Q: What is the target?

A: A protein of the uracil-DNA glycosylase family, or possibly one domain of it. The binder is a nanobody. Its site centres on the target's strands, with neighbouring loops and helices at the edges. Every structure and change in binding here comes from computation, with no laboratory measurement.

Q: These are the sequences, each numbered sequentially rather than by an antibody scheme.

Target: MDFYYPNLNNDMWRIVGLLFFGDKDHFLNDTRKAFCREQIIDFLNEKGIALFDTASSIRRLQDNASDKFLEVVQPTDIAALLRQLPECRAIVTTGQKATDTLRAQLEVEEPKVGDYAEFVFEGRAMRLYRMPSSSRAYPLALDKKAAAYRIMYQDLQMVI

Starting nanobody: EVQLVESGGGLVQPGGSLRLSCAASDYNFKLLAMGWYRQAPGKGREFVAAILTRGRTHYADSVKGRFTISRDNSKNTVYLQMNSLRAEDTAVYYCAATKYSIFSSDYWGQGTQVTVSS

Computed backbone of the complex, before any changes:
């Protein structure tokens, strides 16, 4: 799959599948050898989630080039990205490197893993959530990762 | 639905003080990030101050050291203490609330006029 978190060894889409559909394998395609890009994009559009190289932002997807796919246009300029996403109120990072990269550009305290910090961007009240890495190399079982992500999604009223 | 009502505006001389209040109609007021914004005639709305859900405050550079935002969650009210007022502080002041949710938007009051004039 040519999309974010494409590796079958990455837990991102298993966490989302478990939390929103009760099935860790919900986003696997018919052959179970790749994740289904179209199902993921439909889900992200429904939940208003945008994805970018070093951080995830929560808002509805917008198509700048064409078709079903949000592409990071300015991956190193977070302020420009946020100006293009005026309804975004939360940014989610997975792992230390993404968190450090974002904090180099924005004045926000480092959250504890599994928690958030609040900040203001150009008059807009925002949250930065820091989640455990979705990589299977990260030493945390799938259900423990999902528990941390569930708290965030419940805070944002995305999970009933 | 969040409803916001501002009060405390008025006419004041340069160097004077005013205290603005904003009453919110939401039983989960403590979960709202609250802010004050202002709009002078012929200009866009600009950020003044915010107090976030965990108590952290933020101020526009133009008001730092002169304005203080605070909140009283037991009264569902946010305040803006405005000291050392200047002519350039003349504006309509709006209270705003942010509810952190994917479908939430900002909620706005109707505004209160502050006029700083000798």
């Amino acid at each position: 799959m040519d999309f974010y978190y494409p590796n079958l060894n990455n837990d991102m889409w298993r966490i989302v599948g478990l939390l929103f559909f009760g099935d860790k394998d919900h986003f696997l395609n018919d052959t179970r050898k790749a994740f289904c890009r179209e199902q993921i994009i439909d889900f992200l559009n429904e939940k208003g989630i945008a994805l970018f190289d070093t951080a995830s932002s929560i808002r509805r997807l917008q198509d700048n080039a064409s078709d079903k796919f949000l592409e990071v246009v300015q991956p190193t300029d977070i302020a420009a990205l946020l100006r293009q996403l005026p309804e975004c109120r939360a940014i989610v990072t997975t792992g230390q490197k993404a968190t450090d990269t974002l904090r180099a550009q924005l004045e926000v305290e480092e959250p504890k893993v599994g928690d958030y910090a609040e900040f203001v961007f150009e008059g807009r009240a925002m949250r930065l959530y820091r989640m455990p890495s979705s990589s299977r190399a990260y030493p945390l079982a799938l259900d423990k990762k999902a528990a941390a992500y569930r708290i965030m999604y419940q805070d944002l009223q995305m999970v009933i | 639905e969040v409803q916001l009502v501002e009060s405390g505006g008025g006419l004041v001389q340069p160097g004077g003080s005013l205290r603005l209040s904003c009453a919110a109609s939401d039983y989960n007021f403590k979960l709202l990030a609250m802010g004050w914004y202002r709009q002078a005639p012929g200009k866009g709305r600009e950020f003044v101050a915010a107090i976030l859900t965990r108590g952290r405050t933020h101020y526009a550079d133009s008001v730092k050291g002169r304005f203080t935002i605070s909140r009283d969650n037991s009264k569902n009210t946010v305040y803006l203490q405005m000291n050392s007022l200047r002519a350039e502080d003349t504006a309509v002041y709006y209270c705003a609330a942010t509810k952190y949710s994917i479908f939430s938007s900002d909620y706005w009051g109707q505004g209160t006029q502050v006029t700083v004039s000798s």

How do they meet?

A: The binder's CDR2 lies along the target's D115 to V120, with framework residues Y37 and F47 beside the target's G123. CDR3 reaches the target's K47, R89, A125 to R127 and L156 to M158. Each mutant is compared with the parent, meaning the best design so far.

Q: If we introduce L52I, should we expect the binder to improve?

A: No, expect a steep decline. In the parent, CDR2's L52 rests against the target's E118, F119 and V120, while the mutant cannot be placed reliably. Isoleucine is just as hydrophobic but branches closer to the backbone, so shape probably matters here.

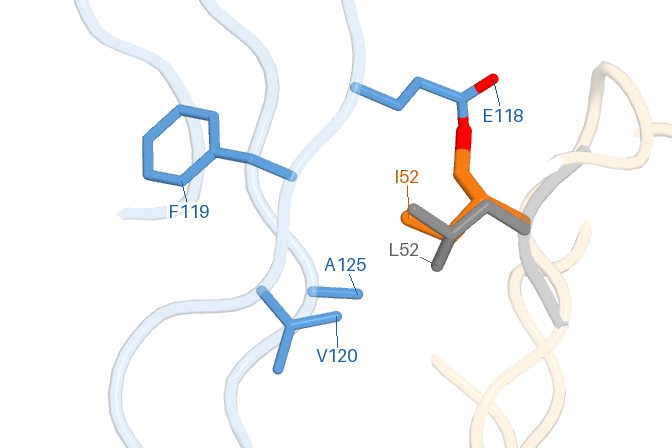
L52I beside the target's E118, F119, V120 and A125, with the old side chain gray, the new one orange and target residues blue. In every panel, a dashed line is a polar contact in that particular model; the text goes by what most predictions agree on, which may be fewer bonds.

Q: Does L52F+Y100F+I102Y push predicted affinity up or down?

A: Neither, it seems. F52 keeps the target's E118 and V120 and trades F119 for A125. In CDR3, F100 stays against the target's R89 and A125 to R127, losing a hydrogen bond to M126 while its backbone gains one to Q157. Y102 keeps isoleucine's contacts. The binder's T53 and R54 lose backbone bonds to E118, so gains and losses may cancel. The parent stays.

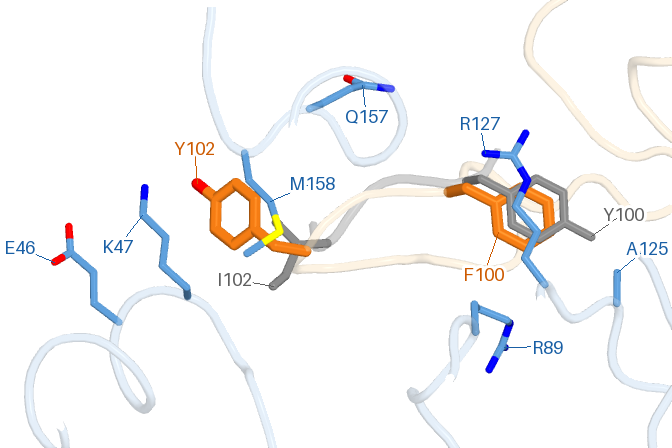
Y100F and I102Y with the target's K47, R89, A125, R127, Q157 and M158.

Q: Is the K99N mutant predicted to hold the target as well as before?

A: Yes, and even better, so it becomes the parent. CDR3's K99 only grazes the target's Q157, and N99 has no lasting contact. The binder's Y100 also loses its bond to the M126 backbone. These contacts don't explain the gain, though removing a positive charge near the target's R89 might help.

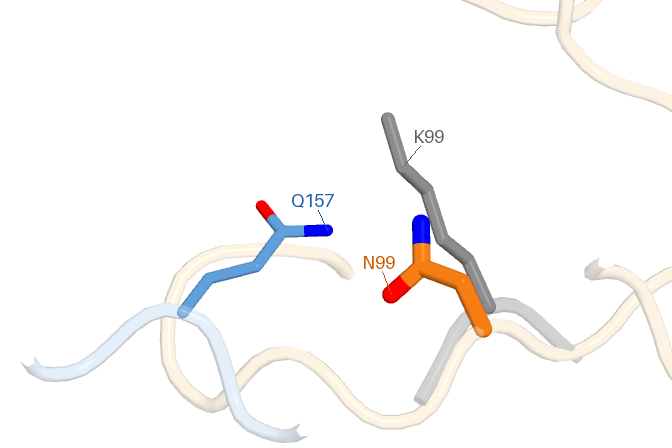
K99N near the target's Q157.

Q: Does R56K+Y100D+I102Q tend to improve or spoil modelled binding?

A: It tends to spoil it badly, leaving no dependable binding arrangement. In the parent, CDR2's R56 forms a salt bridge with the target's E109, Y100 lies against R89, M126 and R127, and I102 meets K47 and M158. Lysine keeps the charge, but aspartate and glutamine replace broad nonpolar surfaces with polar groups. That could be the cost, though no replacement is isolated.

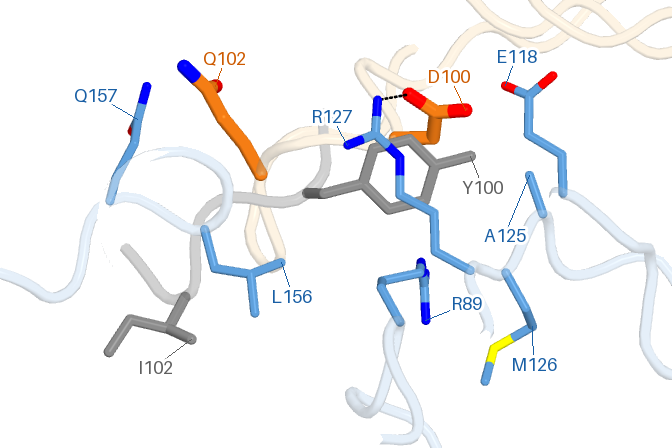
Y100D and I102Q among the target's R89, M126, R127, L156 and Q157.

Q: Does R54G+I102V+D106S improve predicted binding, or is it a liability?

A: It's a serious liability, and the complex becomes uncertain. CDR2's R54 ordinarily pairs with the target's D115 and hydrogen-bonds to Y116 and E118, while CDR3's D106 pairs with R89. Glycine and serine cannot make those salt bridges, and valine offers K47 and M158 less surface. Any of these losses could contribute.

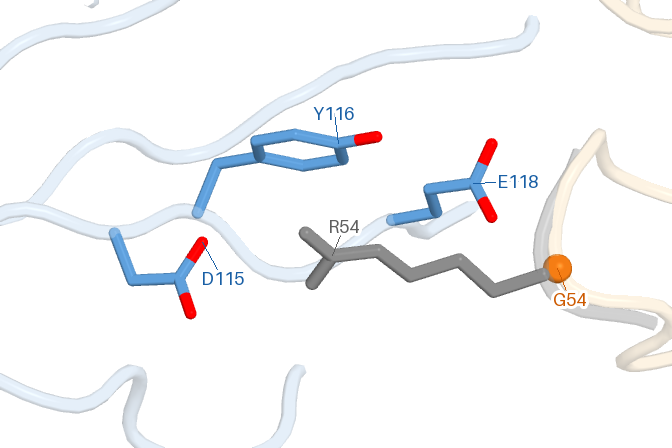
R54G by the target's D115, Y116 and E118.

Q: Should we expect an improvement from T53H+R54W+I102N?

A: No, expect a sharp fall, with no trustworthy placement. The parent's T53 hydrogen-bonds to the target's E118 through both side chain and backbone. Bulky rings at 53 and 54 may disturb that close fit, tryptophan has no charge for D115, and asparagine makes position 102 polar.

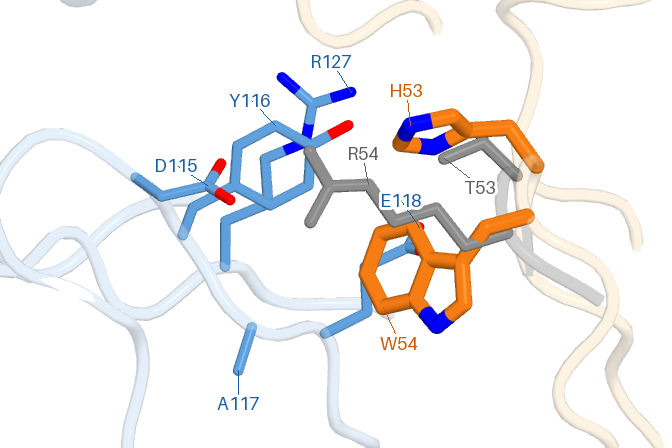
T53H and R54W, overlaid on the parent's pose, with the target's D115, Y116, E118 and R127.

Q: Which way does R56T+Y100F+D106L move computed affinity?

A: Down. T56 gives up the salt bridge to the target's E109 and just brushes E118. F100 keeps tyrosine's contacts and adds A125. L106 loses the salt bridge to R89 and hardly reaches it. Since the ring at 100 stays seated, the other replacements seem likelier causes.

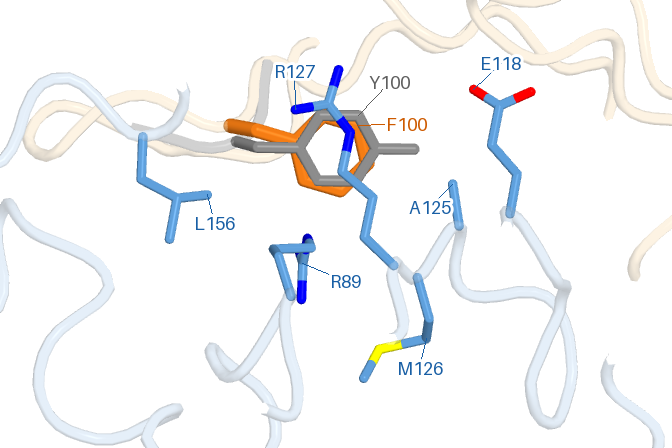
Y100F against the target's R89, A125, M126 and R127.

Q: Would Y27F+Y100M+I102L be expected to hold on as well as the parent?

A: No, it holds on less well. In CDR1, F27 loses tyrosine's faint contact with the target's Q157. M100 lies along A125 to R127 but misses R89, and L102 leaves K47 and M158, only skimming Q157. The binder's R54 also drops a hydrogen bond to Y116. Hydrophobicity alone apparently isn't enough for CDR3.

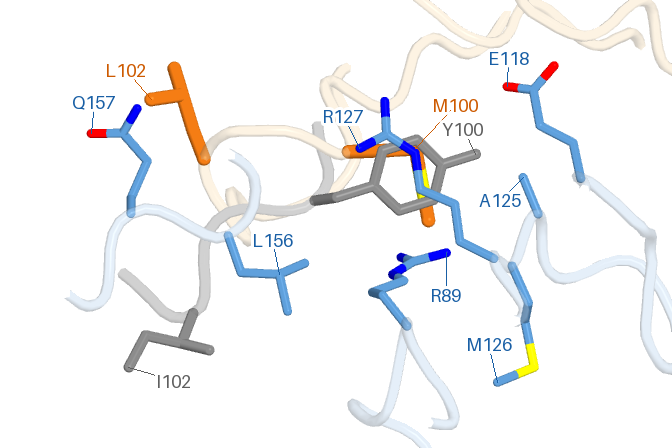
Y100M and I102L near the target's R89, A125, M126, R127 and Q157.

Q: Does R56S+Y100F+S101A help or harm binding in the predictions?

A: It helps, and this mutant is the new parent. F100 again adds the target's A125, A101 sits against Q157 as serine did, and the binder's F103 now reaches K47. S56 only brushes E118, so the salt bridge to E109 appears dispensable. That casts suspicion on D106L in the earlier R56T mutant, although no single replacement can be credited here.

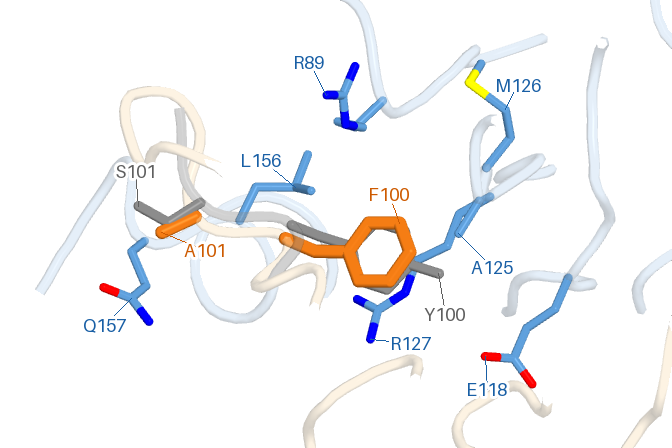
Y100F and S101A with the target's R89, A125, M126, R127 and Q157.

Q: Is L52F+R54S+A101G a predicted asset or a liability?

A: A severe liability, with no convincing complex. It alters the binder's contacts with the target's E118 to V120, removes the charge facing D115 and strips the methyl group beside Q157. L52F was tolerated in another combination, so R54S or the flexible glycine is the more plausible cause.

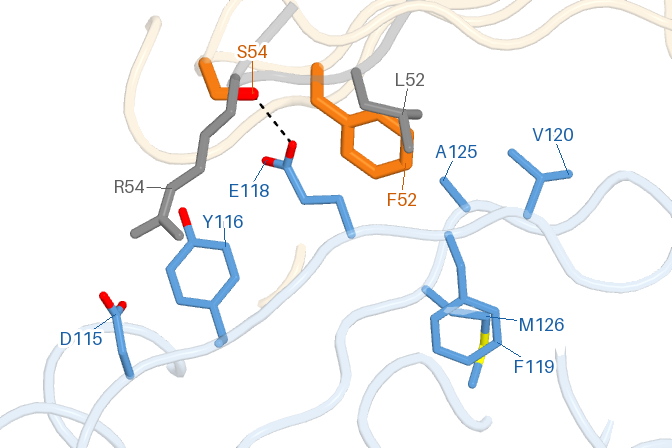
L52F and R54S along the target's D115, Y116, E118, F119 and V120.

Q: If we make A33F, should we expect better binding?

A: No, expect it to be much worse. CDR1's A33 lightly touches the target's A125, and with phenylalanine the binder finds no reliable position. There is probably too little room for a ring.

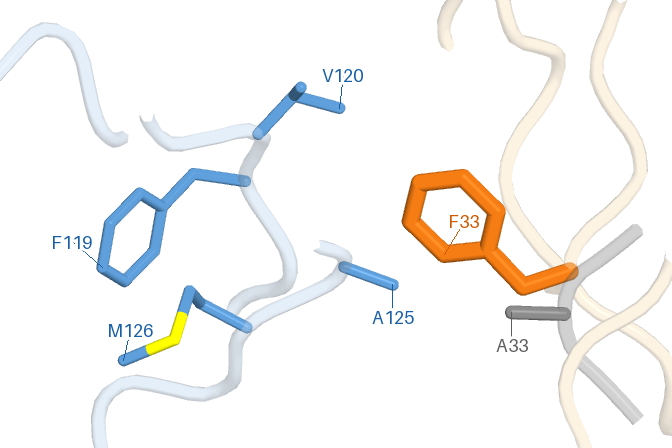
A33F by the target's F119, V120, A125 and M126.

Q: Does L52R send predicted affinity up or down?

A: Far down, and the docking becomes unclear. Although the target's E118 is nearby, leucine also covers F119 and V120. A long, charged side chain presumably fits that largely nonpolar patch poorly.

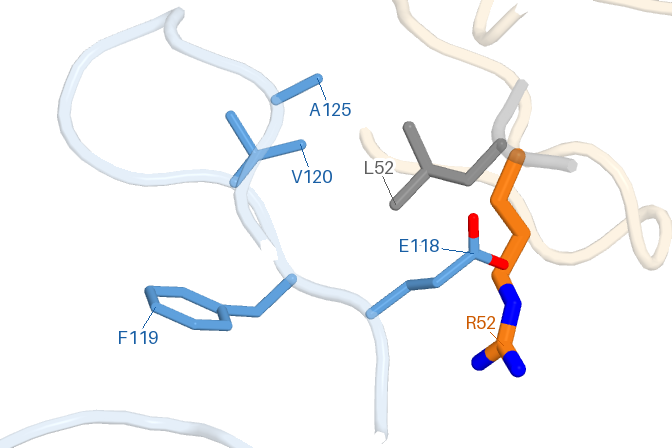
L52R, overlaid on the parent's pose, with the target's E118, F119, V120 and A125.

Q: Does R54Y+F100Q+A101Q keep its modelled hold on the target?

A: No, it holds on far less well and has no settled placement. Tyrosine cannot replace the salt bridge to the target's D115. Glutamine removes the ring lying across R89 and A125 to R127, and adds bulk at 101 beside Q157. Their separate effects can't be distinguished.

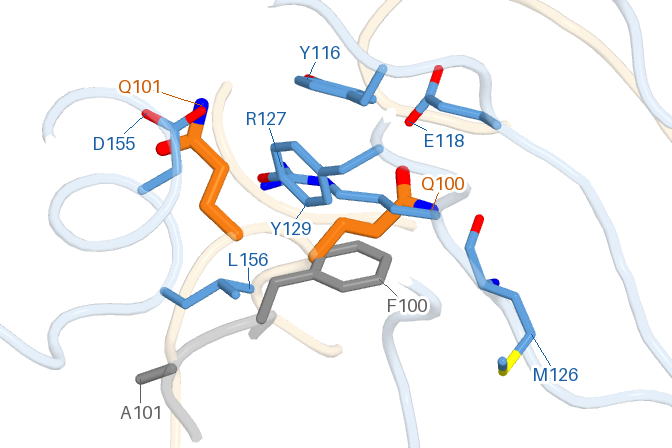
F100Q and A101Q, overlaid on the parent's pose, near the target's M126, R127, D155 and L156.

Q: Is N99S+F103N+D106Y likely to improve or spoil binding?

A: It is predicted to improve it, and takes over as parent. Y106 exchanges the salt bridge for close contact with the target's R89 and a hydrogen bond to the A125 backbone. S99 grazes R89 instead of Q157, and N103 gives up phenylalanine's contacts with K47 and G48. The binder's T53 and T98 gain hydrogen bonds to R127 and R89, respectively, and Y37 closes against G123, though R54 has less contact with E118. Tyrosine may supply what leucine lacked at 106, but the three replacements share the result.

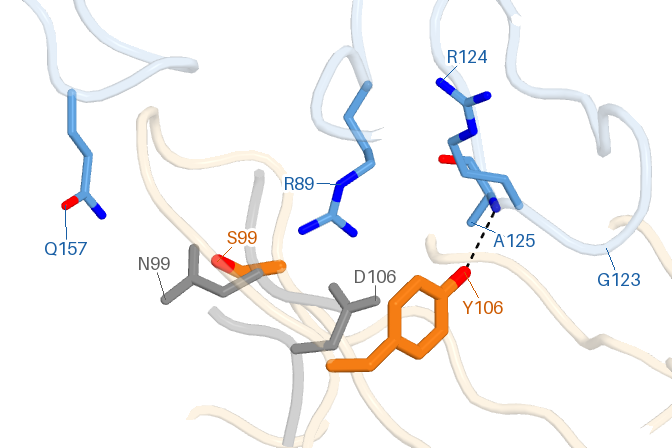
D106Y and N99S around the target's R89, G123, R124, A125 and Q157.

Q: Does L52K+S56P+H58F benefit computed binding or count against it?

A: It counts heavily against it, and no clear complex emerges. The parent's L52 and H58 both lie against the target's F119 and V120, while S56 skims E118. Lysine brings charge to that patch, as arginine did, proline may distort CDR2, and phenylalanine removes histidine's polarity.

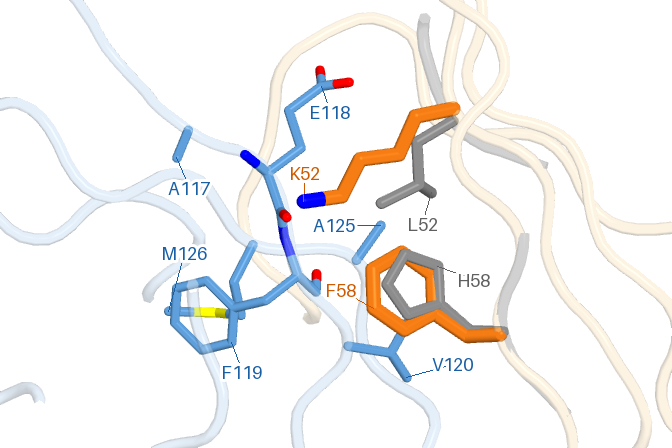
L52K and H58F, overlaid on the parent's pose, with the target's E118, F119, V120 and A125.

Q: Should we expect A33V+L52Y+A101L to improve the binder?

A: No, expect a large decline, again without a dependable placement. All three side chains grow: at 33 beside the target's A125, at 52 over E118 to V120, and at 101 against Q157. Crowding is a reasonable guess.

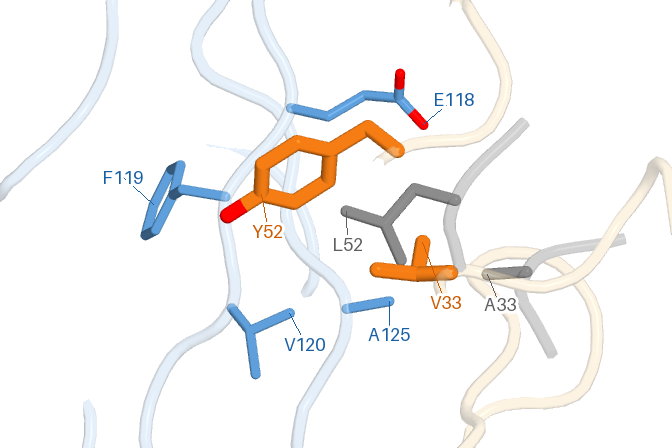
L52Y and A33V by the target's E118, F119, V120 and A125.

Q: Which design comes out best?

A: The one carrying R56S+K99S+Y100F+S101A+F103N+D106Y relative to the start. It is predicted to bind far better, with moderate confidence in the modelled interface.

Final nanobody: EVQLVESGGGLVQPGGSLRLSCAASDYNFKLLAMGWYRQAPGKGREFVAAILTRGSTHYADSVKGRFTISRDNSKNTVYLQMNSLRAEDTAVYYCAATSFAINSSYYWGQGTQVTVSS

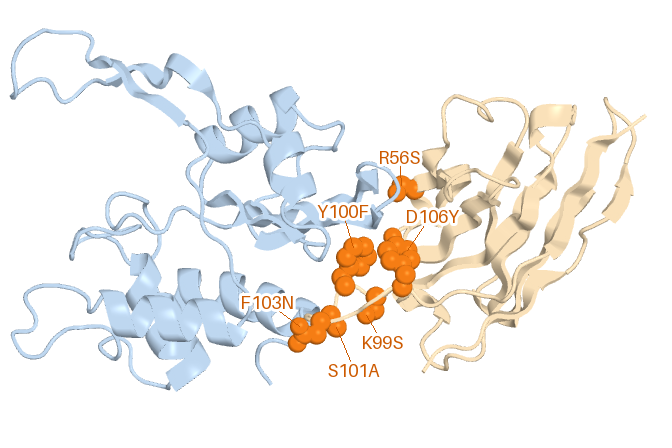
The final complex, with the target pale blue, the binder pale orange and side chains that differ from the start as orange spheres.

Q: So what does this target want from a binder?

A: The predictions favor keeping CDR2's core: L52 over the target's E118 to V120, T53 bonded to E118, and R54 paired with D115. Every mutant replacing R54 fares much worse, though each has other replacements too. The binder's H58, F47 and Y37 support the contact around V120 and G123, while position 56 needs no charge.

In CDR3 they favor aromatic rings at 100 and 106 against the target's R89, with T98 and S104 hydrogen-bonding to it. They also favor a small residue at 101 beside Q157, isoleucine or perhaps tyrosine at 102 by M158, and a small, uncharged residue at 99. They disfavor isoleucine or positive charge at 52, bulk at 33, and combinations that take away the ring at 100.